# Editing a minibinder against an ArsR family regulator

The target is an ArsR family transcriptional regulator from Hyphomicrobiales.

Target sequence: MNLGVDWEQVRRERARLVILRALAEQLNGSLDSSILEEVLPLSAIREDQPWIREQLKYLEKMDAIKLTVSESIMIATLTKRGRRHIDRDIAIEGVTRPPMLGE

Starting binder: MSAEEVIEDFYRRFQEEGGFDSLALKKLIKRLREAGYSSEELLELFKKVAKELGLENPVLAKAYWRLIKKLIAAQ

Predicted complex (target, then binder):
């Protein structure tokens, strides 16, 4: 019994926010799956490629990103909807809300 | 074209285009290895060129460096 908290879901939702933020910092809004594997540990999220790709596929399903597959990597590109989540204009289900200043 | 110049071109393409191309980085490291550069030489060259270019993206710089070290160690 997890006392009503699905810690794996919390971890997935946090990683999804970290991914969207990293994309939003890029001029073209894009990063690939290899570099995202190095971004997540900077936020204390250490997961392998299959796990990260699951989060990317979820984000694409929610239209927060677009995915392009090239050889053995996935390239994620932030959409307008993904950016609106970052700006707190909308709340995408399954993604942690960005904290407001002072929260 | 020297190794330093090739690494500089890689970093400048990233800066101008935005986004990161991990596949291009892997191929560049493989080519430099085939040209005879050791892992220690490659680590020093990538670090030297990044410093010379004054890269100002702290998150990307940390993630870049982690990936560069990982790819050099794998080859």
């Amino acid at each position: 019994m997890n006392l009503g908290v699905d810690w794996e879901q919390v971890r997935r939702e946090r990683a999804r926010l970290v991914i969207l933020r990293a994309l939003a910092e890029q001029l073209n809004g894009s990063l690939d799956s290899s570099i995202l594997e190095e971004v997540l540990p900077l936020s204390a999220i250490r997961e392998d490629q299959p796990w990260i790709r699951e989060q990317l596929k979820y984000l694409e399903k929610m239209d927060a990103i677009k995915l392009t597959v090239s050889e053995s990597i996935m390239i994620a590109t932030l959409t307008k909807r993904g950016r609106r989540h970052i700006d707190r204009d909308i709340a995408i289900e399954g993604v942690t809300r960005p904290p407001m200043l002072g929260e | 074209m020297s190794a330093e110049e090739v690494i500089e071109d890689f970093y400048r393409r990233f800066q101008e285009e935005g986004g990161f191309d991990s596949l291009a980085l892997k191929k560049l490291i493989k080519r430099l290895r085939e040209a005879g550069y050791s892992s220690e030489e490659l680590l020093e060259l990538f670090k030297k060129v990044a410093k010379e270019l004054g890269l100002e993206n702290p998150v990307l710089a940390k993630a870049y460096w982690r990936l560069i070290k990982k790819l050099i160690a794998a080859q």

Every structure and outcome here is a computational prediction, not a laboratory measurement.

## Mutant 1

The binder's Ala63, in helix 4, rests against the target's Ile35, Glu38 and Val39. With lysine in its place, is binding stronger or weaker?

Prediction: Much weaker. No reliable bound arrangement emerges. A long, charged side chain probably cannot fit this snug, largely greasy spot, so the starting design remains the baseline.

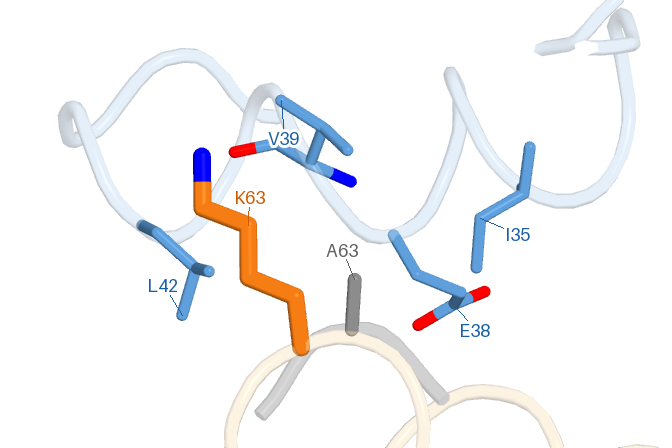
Lysine in place of Ala63, overlaid on the earlier pose by the target's Ile35, Glu38, Val39 and Leu42, with the old side chain gray, the new one orange and target residues blue. Only one of the repeated predictions is pictured each time, with dashes for its possible hydrogen bonds; a bond that most other predictions lack is treated as absent in the text.

## Mutant 2

The binder's Phe14, in helix 1, has no lasting target contact, while Leu67, in helix 4, lies against the target's Ile35 and Glu38. Do glutamine in place of Phe14 and tyrosine in place of Leu67 enhance affinity?

Prediction: No, it is comparable. Gln14 stays unengaged, and Tyr67 keeps leucine's partners and adds the target's Ser34. The site appears to have room for a ring, but neither edit is kept.

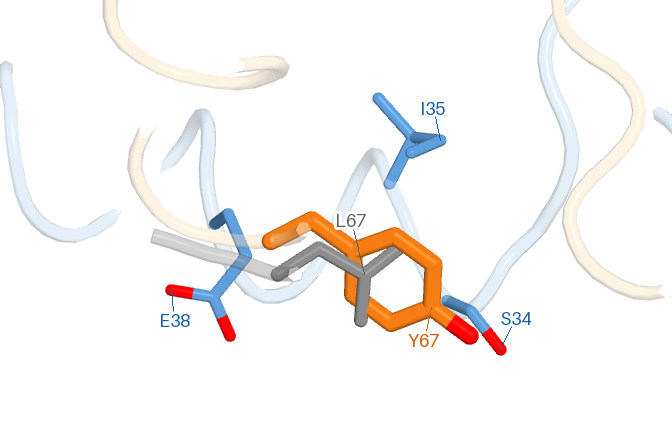
Tyrosine in place of Leu67, beside the target's Ser34, Ile35 and Glu38.

## Mutant 3

The backbone of the binder's loop residue Gly19 hydrogen-bonds to the target's Asn28. How would isoleucine in place of Gly19, with serine in place of Leu67, change the interaction?

Prediction: It would weaken it greatly, leaving no dependable docking. Isoleucine may restrict the loop, and serine may be too small to cover the target's Ile35. Either could be responsible.

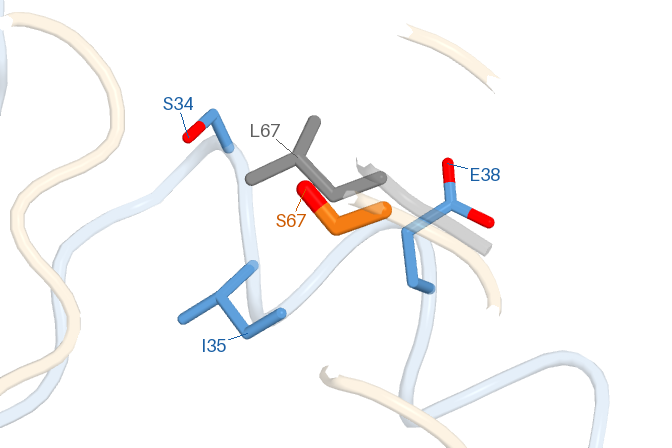
Serine in place of Leu67, with the target's Ser34, Ile35 and Glu38.

## Mutant 4

The binder's loop residue Phe20 touches the target's Ile35, and Asp21, in helix 2, sits near the target's similarly charged Asp32. What's the likely effect of alanine in place of Phe20 and glutamine in place of Asp21?

Prediction: Likely a large gain in binding, making this the baseline. Ala20 only grazes the target. Gln21 hydrogen-bonds to the backbone of the target's Ser30 and Asp32, nestles against Leu31, and bonds to Asp32 through its own backbone too. Trading charge repulsion for an amide that pairs with a strand plausibly helps, though the edits share the credit.

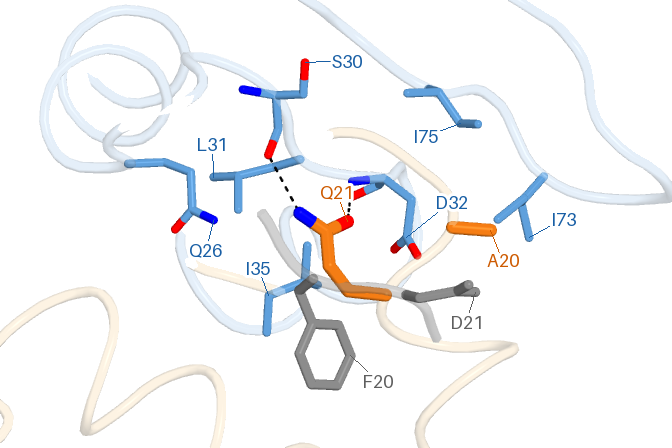
Alanine in place of Phe20 and glutamine in place of Asp21, near the target's Ser30, Leu31, Asp32 and Ile35.

## Mutant 5

The binder's Asp9, in helix 1, makes no consistent contact, while Leu60, in helix 4, meets the target's Glu25, Gln26 and Leu31. Do glutamate in place of Asp9 and serine in place of Leu60 make a weaker binder?

Prediction: Not weaker, just equivalent, so the baseline stands. Glu9 remains unengaged, and Ser60 hydrogen-bonds to the target's Glu25 and Gln26. Those bonds may offset the lost packing and hydrogen bonds lost elsewhere.

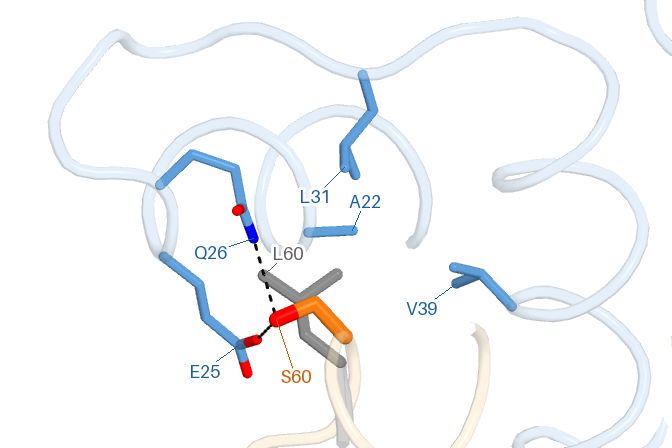
Serine in place of Leu60, near the target's Glu25, Gln26 and Leu31.

## Mutant 6

The binder's loop residue Asn57 brushes the target's Glu25, and Ala63 now meets the target's Glu38 and Val39. With leucine in place of Asn57 and valine in place of Ala63, is binding stronger or weaker?

Prediction: Much weaker. Leu57 finds no regular partner. Val63 keeps alanine's neighbors, but the binder's Gln21 loses its side-chain bond to the target's Asp32. As with lysine, extra bulk at 63 may push the surfaces apart, although Leu57 could contribute.

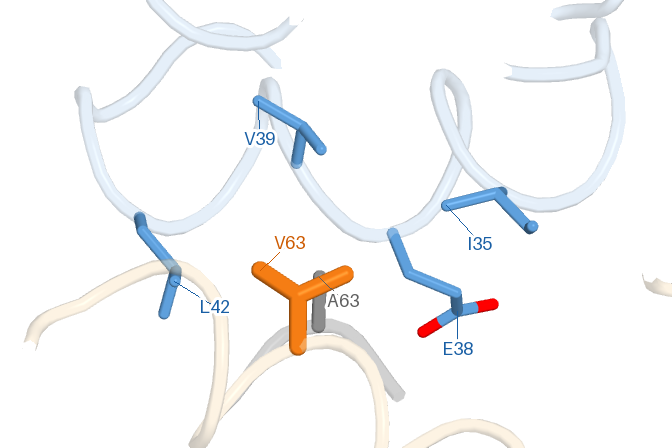
Valine in place of Ala63, facing the target's Ile35, Glu38, Val39 and Leu42.

## Mutant 7

The binder's loop residue Pro58 has no stable contact, and Leu67 still lies on the target's Ile35 and Glu38. Do serine in place of Pro58 and methionine in place of Leu67 enhance affinity?

Prediction: Yes, enhanced, and both edits join the baseline. Ser58 skims the target's Glu25, while Met67 spans Ser34, Ile35 and Glu38. Flexible methionine may fit well, but tyrosine reached the same residues without a gain, so the loop edit may matter too.

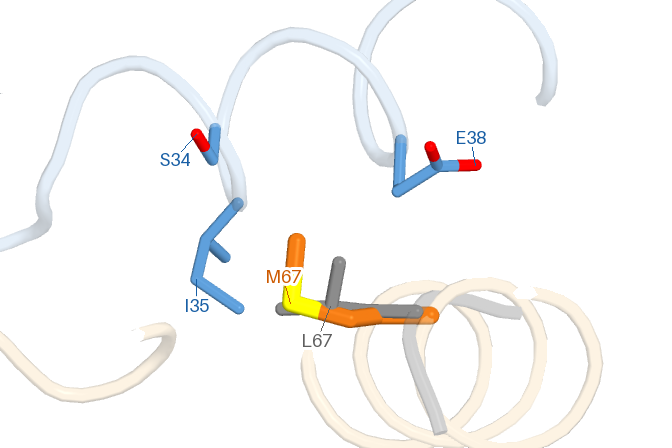
Methionine in place of Leu67, alongside the target's Ser34, Ile35 and Glu38.

## Mutant 8

The binder's Ser22, in helix 2, hydrogen-bonds to the target's Asp32 through backbone and side chain, and touches Ile35. The binder's Val59, in helix 4, grazes the target's Glu25, Val39 and Leu42. How would threonine in place of Ser22 and phenylalanine in place of Val59 change the interaction?

Prediction: It would weaken it. Thr22 keeps its bonds but trades the target's Ile35 for Ser34, and Phe59 presses against the target's Val18, Val39 and Leu42. Either larger side chain might disturb the fit.

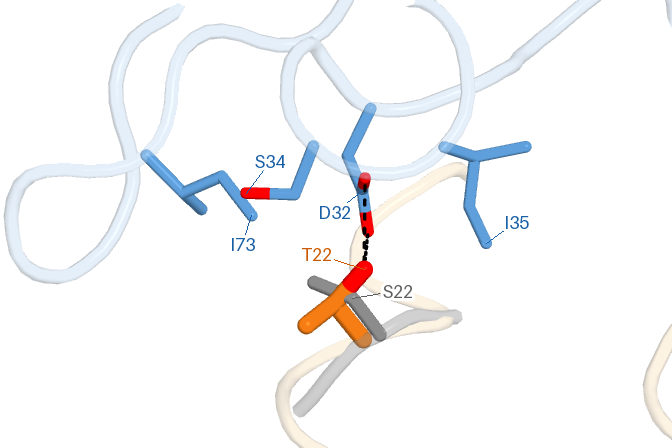
Threonine in place of Ser22, near the target's Asp32, Ser34 and Ile35.

## Mutant 9

The binder's Gln21 grips the target's strand from Ser30 to Asp32, and Lys62, in helix 4, leans on the target's Leu42. What's the likely effect of lysine in place of Gln21 and serine in place of Lys62?

Prediction: Likely a large loss in binding. Ser62 still reaches the target's Leu42. Lys21 keeps the Ser30 bond but loses the Leu31 packing and the side-chain bond to Asp32. Lysine can only donate hydrogen bonds, whereas glutamine also accepts them, which may explain part of the drop.

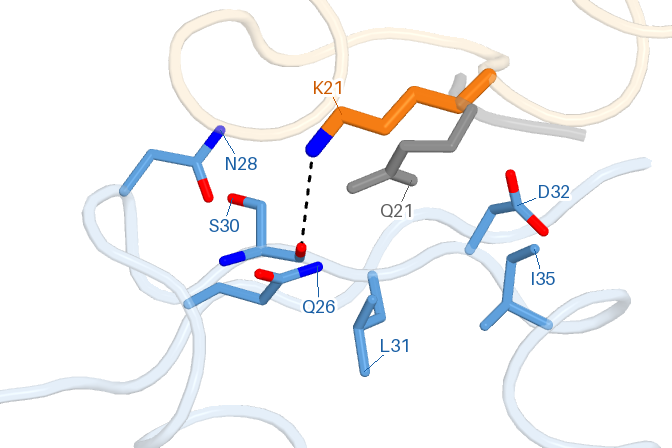
Lysine in place of Gln21, by the target's Ser30, Leu31 and Asp32.

## Mutant 10

The binder's Leu23, in helix 2, rests on the target's Ile73. Does methionine in its place make a weaker binder?

Prediction: Not weaker, just equivalent, and leucine stays. Met23 only lightly touches the target's Asp32, Glu71 and Ile73, suggesting that tight packing here is not essential.

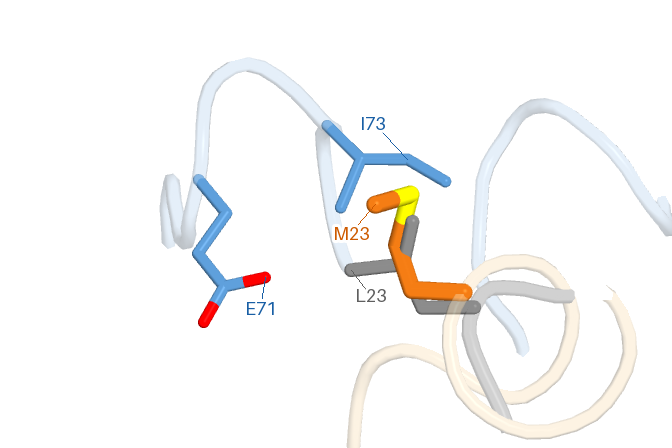
Methionine in place of Leu23, near the target's Glu71 and Ile73.

## Mutant 11

The binder's Val59 skims the target's Glu25, Val39 and Leu42, while Lys70, in helix 4, forms a salt bridge with the target's Glu38. With alanine in place of Val59 and glutamine in place of Lys70, is binding stronger or weaker?

Prediction: Weaker. Ala59 no longer reaches the target's Val39, and Gln70 offers Glu38 only a neutral hydrogen bond. Lost charge pairing and reduced nonpolar cover could both contribute.

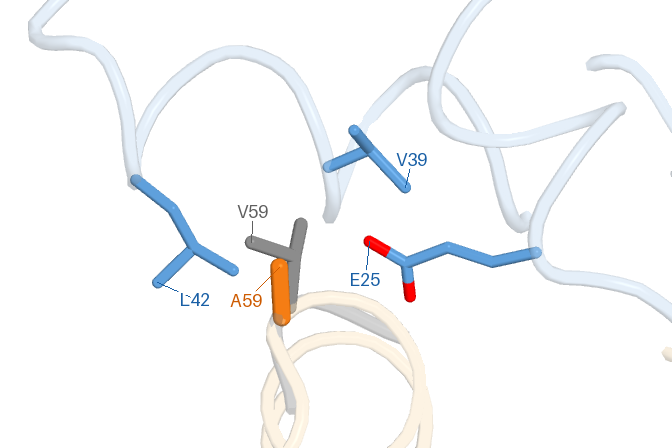
Alanine in place of Val59, with the target's Glu25, Val39 and Leu42.

## Mutant 12

The binder's Arg66, in helix 4, forms a salt bridge and a hydrogen bond with the target's Glu38 and lies along Pro41 and Leu42, near the like-charged Arg46. Does tryptophan in place of Arg66, with methionine in place of strand-gripping Gln21, enhance affinity?

Prediction: No, it is sharply diminished. Met21 retains only its backbone bond to the target's Asp32, and Trp66 hardly meets Glu38 or Leu42. Neither nonpolar replacement can reproduce the old polar contacts, the probable cause.

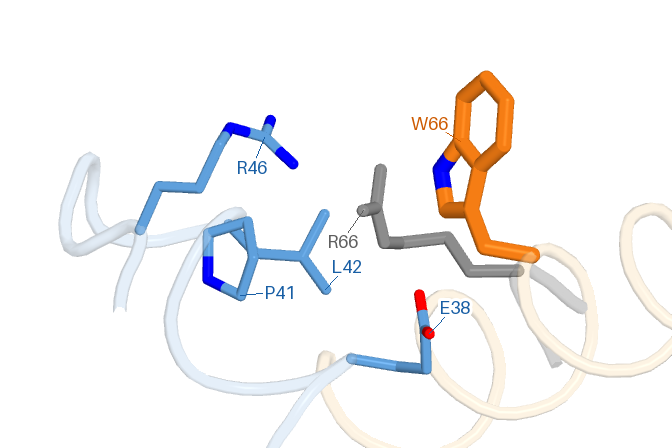
Tryptophan in place of Arg66, by the target's Glu38, Pro41, Leu42 and Arg46.

## Mutant 13

The binder's Val59 makes only glancing contacts, while Met67 covers the target's Ser34, Ile35 and Glu38. How would leucine in place of both change the interaction?

Prediction: It likely wouldn't change it, so the baseline holds. Leu59 settles against the target's Ala22, Val39 and Leu42, while Leu67 gives up Ser34. The effects may cancel, or both sites may simply accept medium-sized nonpolar residues.

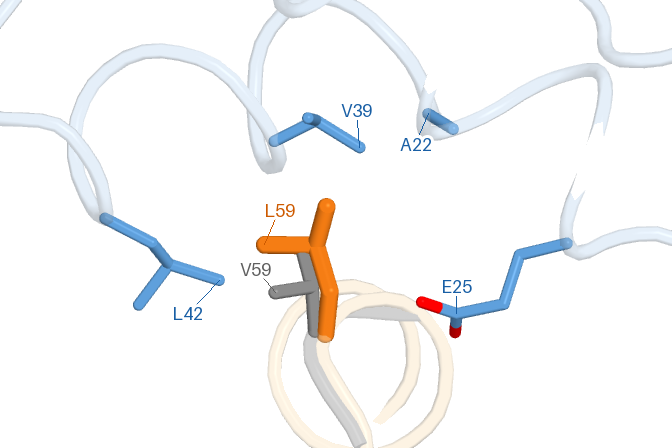
Leucine in place of Val59, among the target's Ala22, Glu25, Val39 and Leu42.

## Mutant 14

The binder's Gly19 now brushes the target's Ser30, Asp32 and Ile75, beside the strand contacts of Gln21. What's the likely effect of phenylalanine in place of Gly19 and asparagine in place of Gln21?

Prediction: Likely a loss in binding. Phe19 merely grazes the target's Asn28, and Asn21 makes only faint contact with Asp32. The shorter amide probably cannot reach the strand, and losing glycine may also strain the loop.

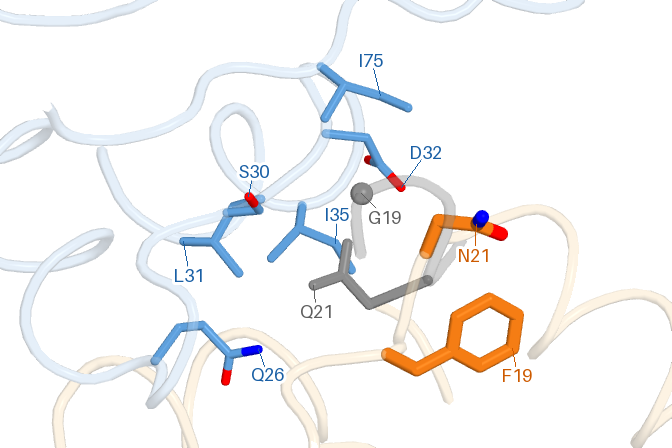
Phenylalanine in place of Gly19 and asparagine in place of Gln21, near the target's Ser30, Leu31 and Asp32.

## Mutant 15

The binder's Gln15, in helix 1, skims the target's Gln26, Leu27 and Asn28, and Arg66 pairs with the target's Glu38. Do phenylalanine in place of Gln15 and tyrosine in place of Arg66 make a weaker binder?

Prediction: Yes, a much weaker one. Phe15 gains packing on the target's Leu27 and a backbone bond to Asn28, but Tyr66 keeps only Leu42. As with tryptophan, losing arginine's hold on Glu38 is the likely cost, though neither mutant isolates it.

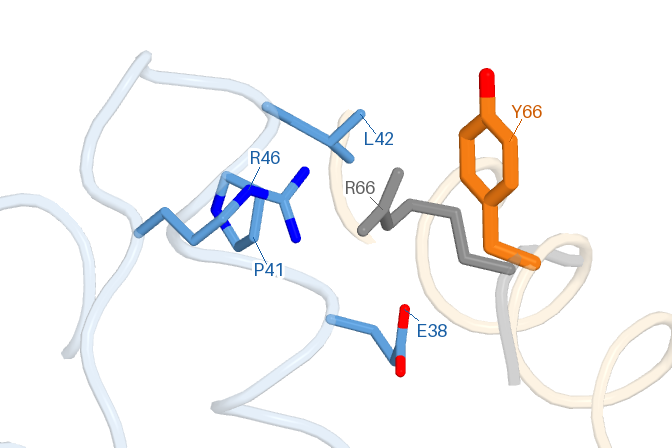
Tyrosine in place of Arg66, near the target's Glu38, Pro41, Leu42 and Arg46.

## Mutant 16

The binder's Ser22 bonds to the target's Asp32 and touches Ile35, while Leu23 meets the target's Ile73. With tyrosine in place of Ser22 and phenylalanine in place of Leu23, is binding stronger or weaker?

Prediction: Weaker. Tyr22 lies against the target's Ser34 and Ile73, losing the side-chain bond to Asp32, and Phe23 touches Glu71 and Ile73. Like threonine, tyrosine gives up Ile35, hinting that small serine fits best.

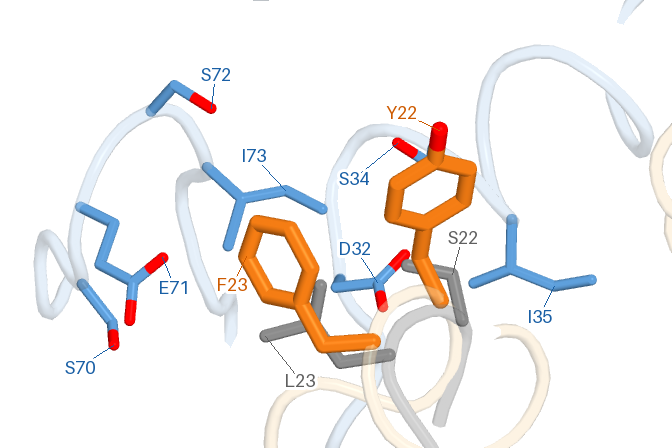
Tyrosine in place of Ser22 and phenylalanine in place of Leu23, by the target's Asp32, Ser34, Glu71 and Ile73.

## Mutant 17

The binder's Ser39, in helix 3, has no persistent contact with the target. Does leucine in its place enhance affinity?

Prediction: Yes, greatly enhanced, and this becomes the baseline. Leu39 has no lasting target contact either, so its own contacts cannot explain the gain. Elsewhere, the binder's Val59 picks up the target's Ala22 and a backbone bond to Glu25, while the binder's Leu60 moves from Glu25 to Ile35. Leucine may act indirectly, by adjusting how the binder's helices sit.

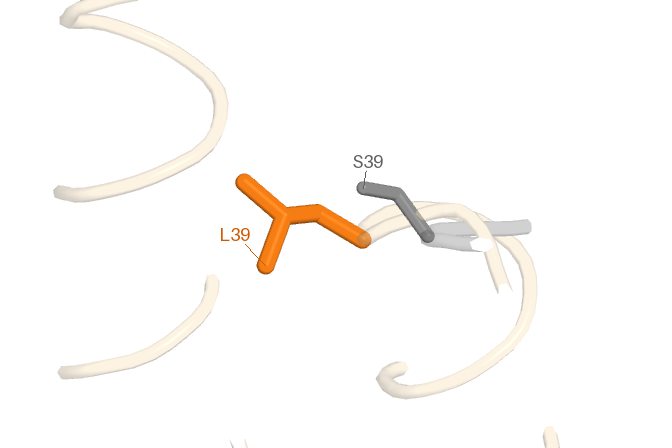
Leucine in place of Ser39, with no target residue close enough to draw.

## Mutant 18

The binder's Glu16, in helix 1, brushes the target's Leu27 and Asn28, and Leu60 now rests on the target's Ile35. How would histidine in place of Glu16 and tyrosine in place of Leu60 change the interaction?

Prediction: It would weaken it. His16 grazes the target's Asn28. Tyr60 hydrogen-bonds to the backbone of the target's Ala22 and Leu23 and packs against Ala22, Glu25, Gln26 and Leu31, but leaves Ile35. Since serine was tolerated earlier, the ring's bulk may be the problem, though His16 could contribute.

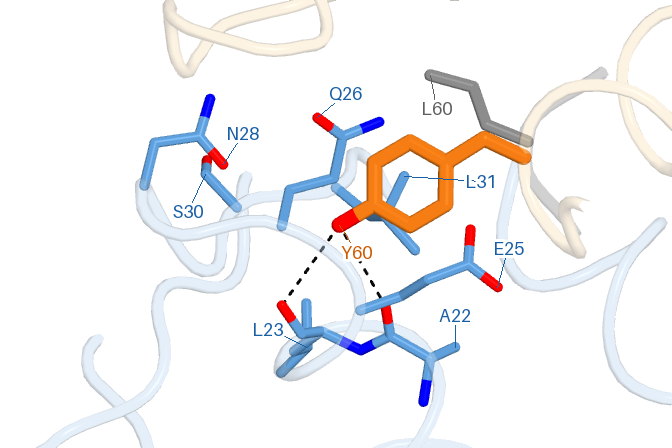
Tyrosine in place of Leu60, among the target's Ala22, Leu23, Glu25, Gln26 and Leu31.

## What this target wants

The best design is mutant 17, predicted to bind far better than the start. It carries alanine in place of Phe20, glutamine in place of Asp21, leucine in place of Ser39, serine in place of Pro58 and methionine in place of Leu67.

Final binder: MSAEEVIEDFYRRFQEEGGAQSLALKKLIKRLREAGYSLEELLELFKKVAKELGLENSVLAKAYWRMIKKLIAAQ

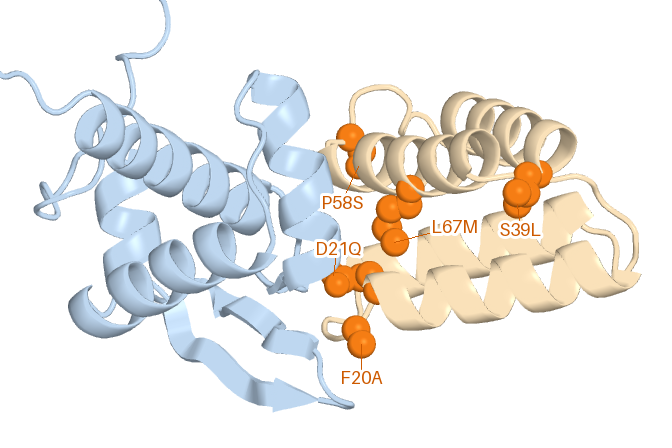
The final complex, with the target pale blue, the binder pale orange and side chains that differ from the start as orange spheres.

Against the target's strand from Ser30 to Asp32, the predictions favor a long, neutral amide at binder position 21 and a small hydroxyl at 22, preceded by a loop with Gly19 and Ala20.

Against the target helix bearing Ile35, Glu38 and Leu42, they favor tiny alanine at binder position 63, medium-sized nonpolar residues at 59, 60 and 67, and positive Arg66 and Lys70 to pair with Glu38. Away from the interface, they favor leucine at binder position 39.

They argue against added bulk at binder positions 19, 22 and 63, rings at 59, 60 and 66, and giving up Gln21 or the salt bridges. Most of these lessons come from paired edits, so the role of each position remains an inference.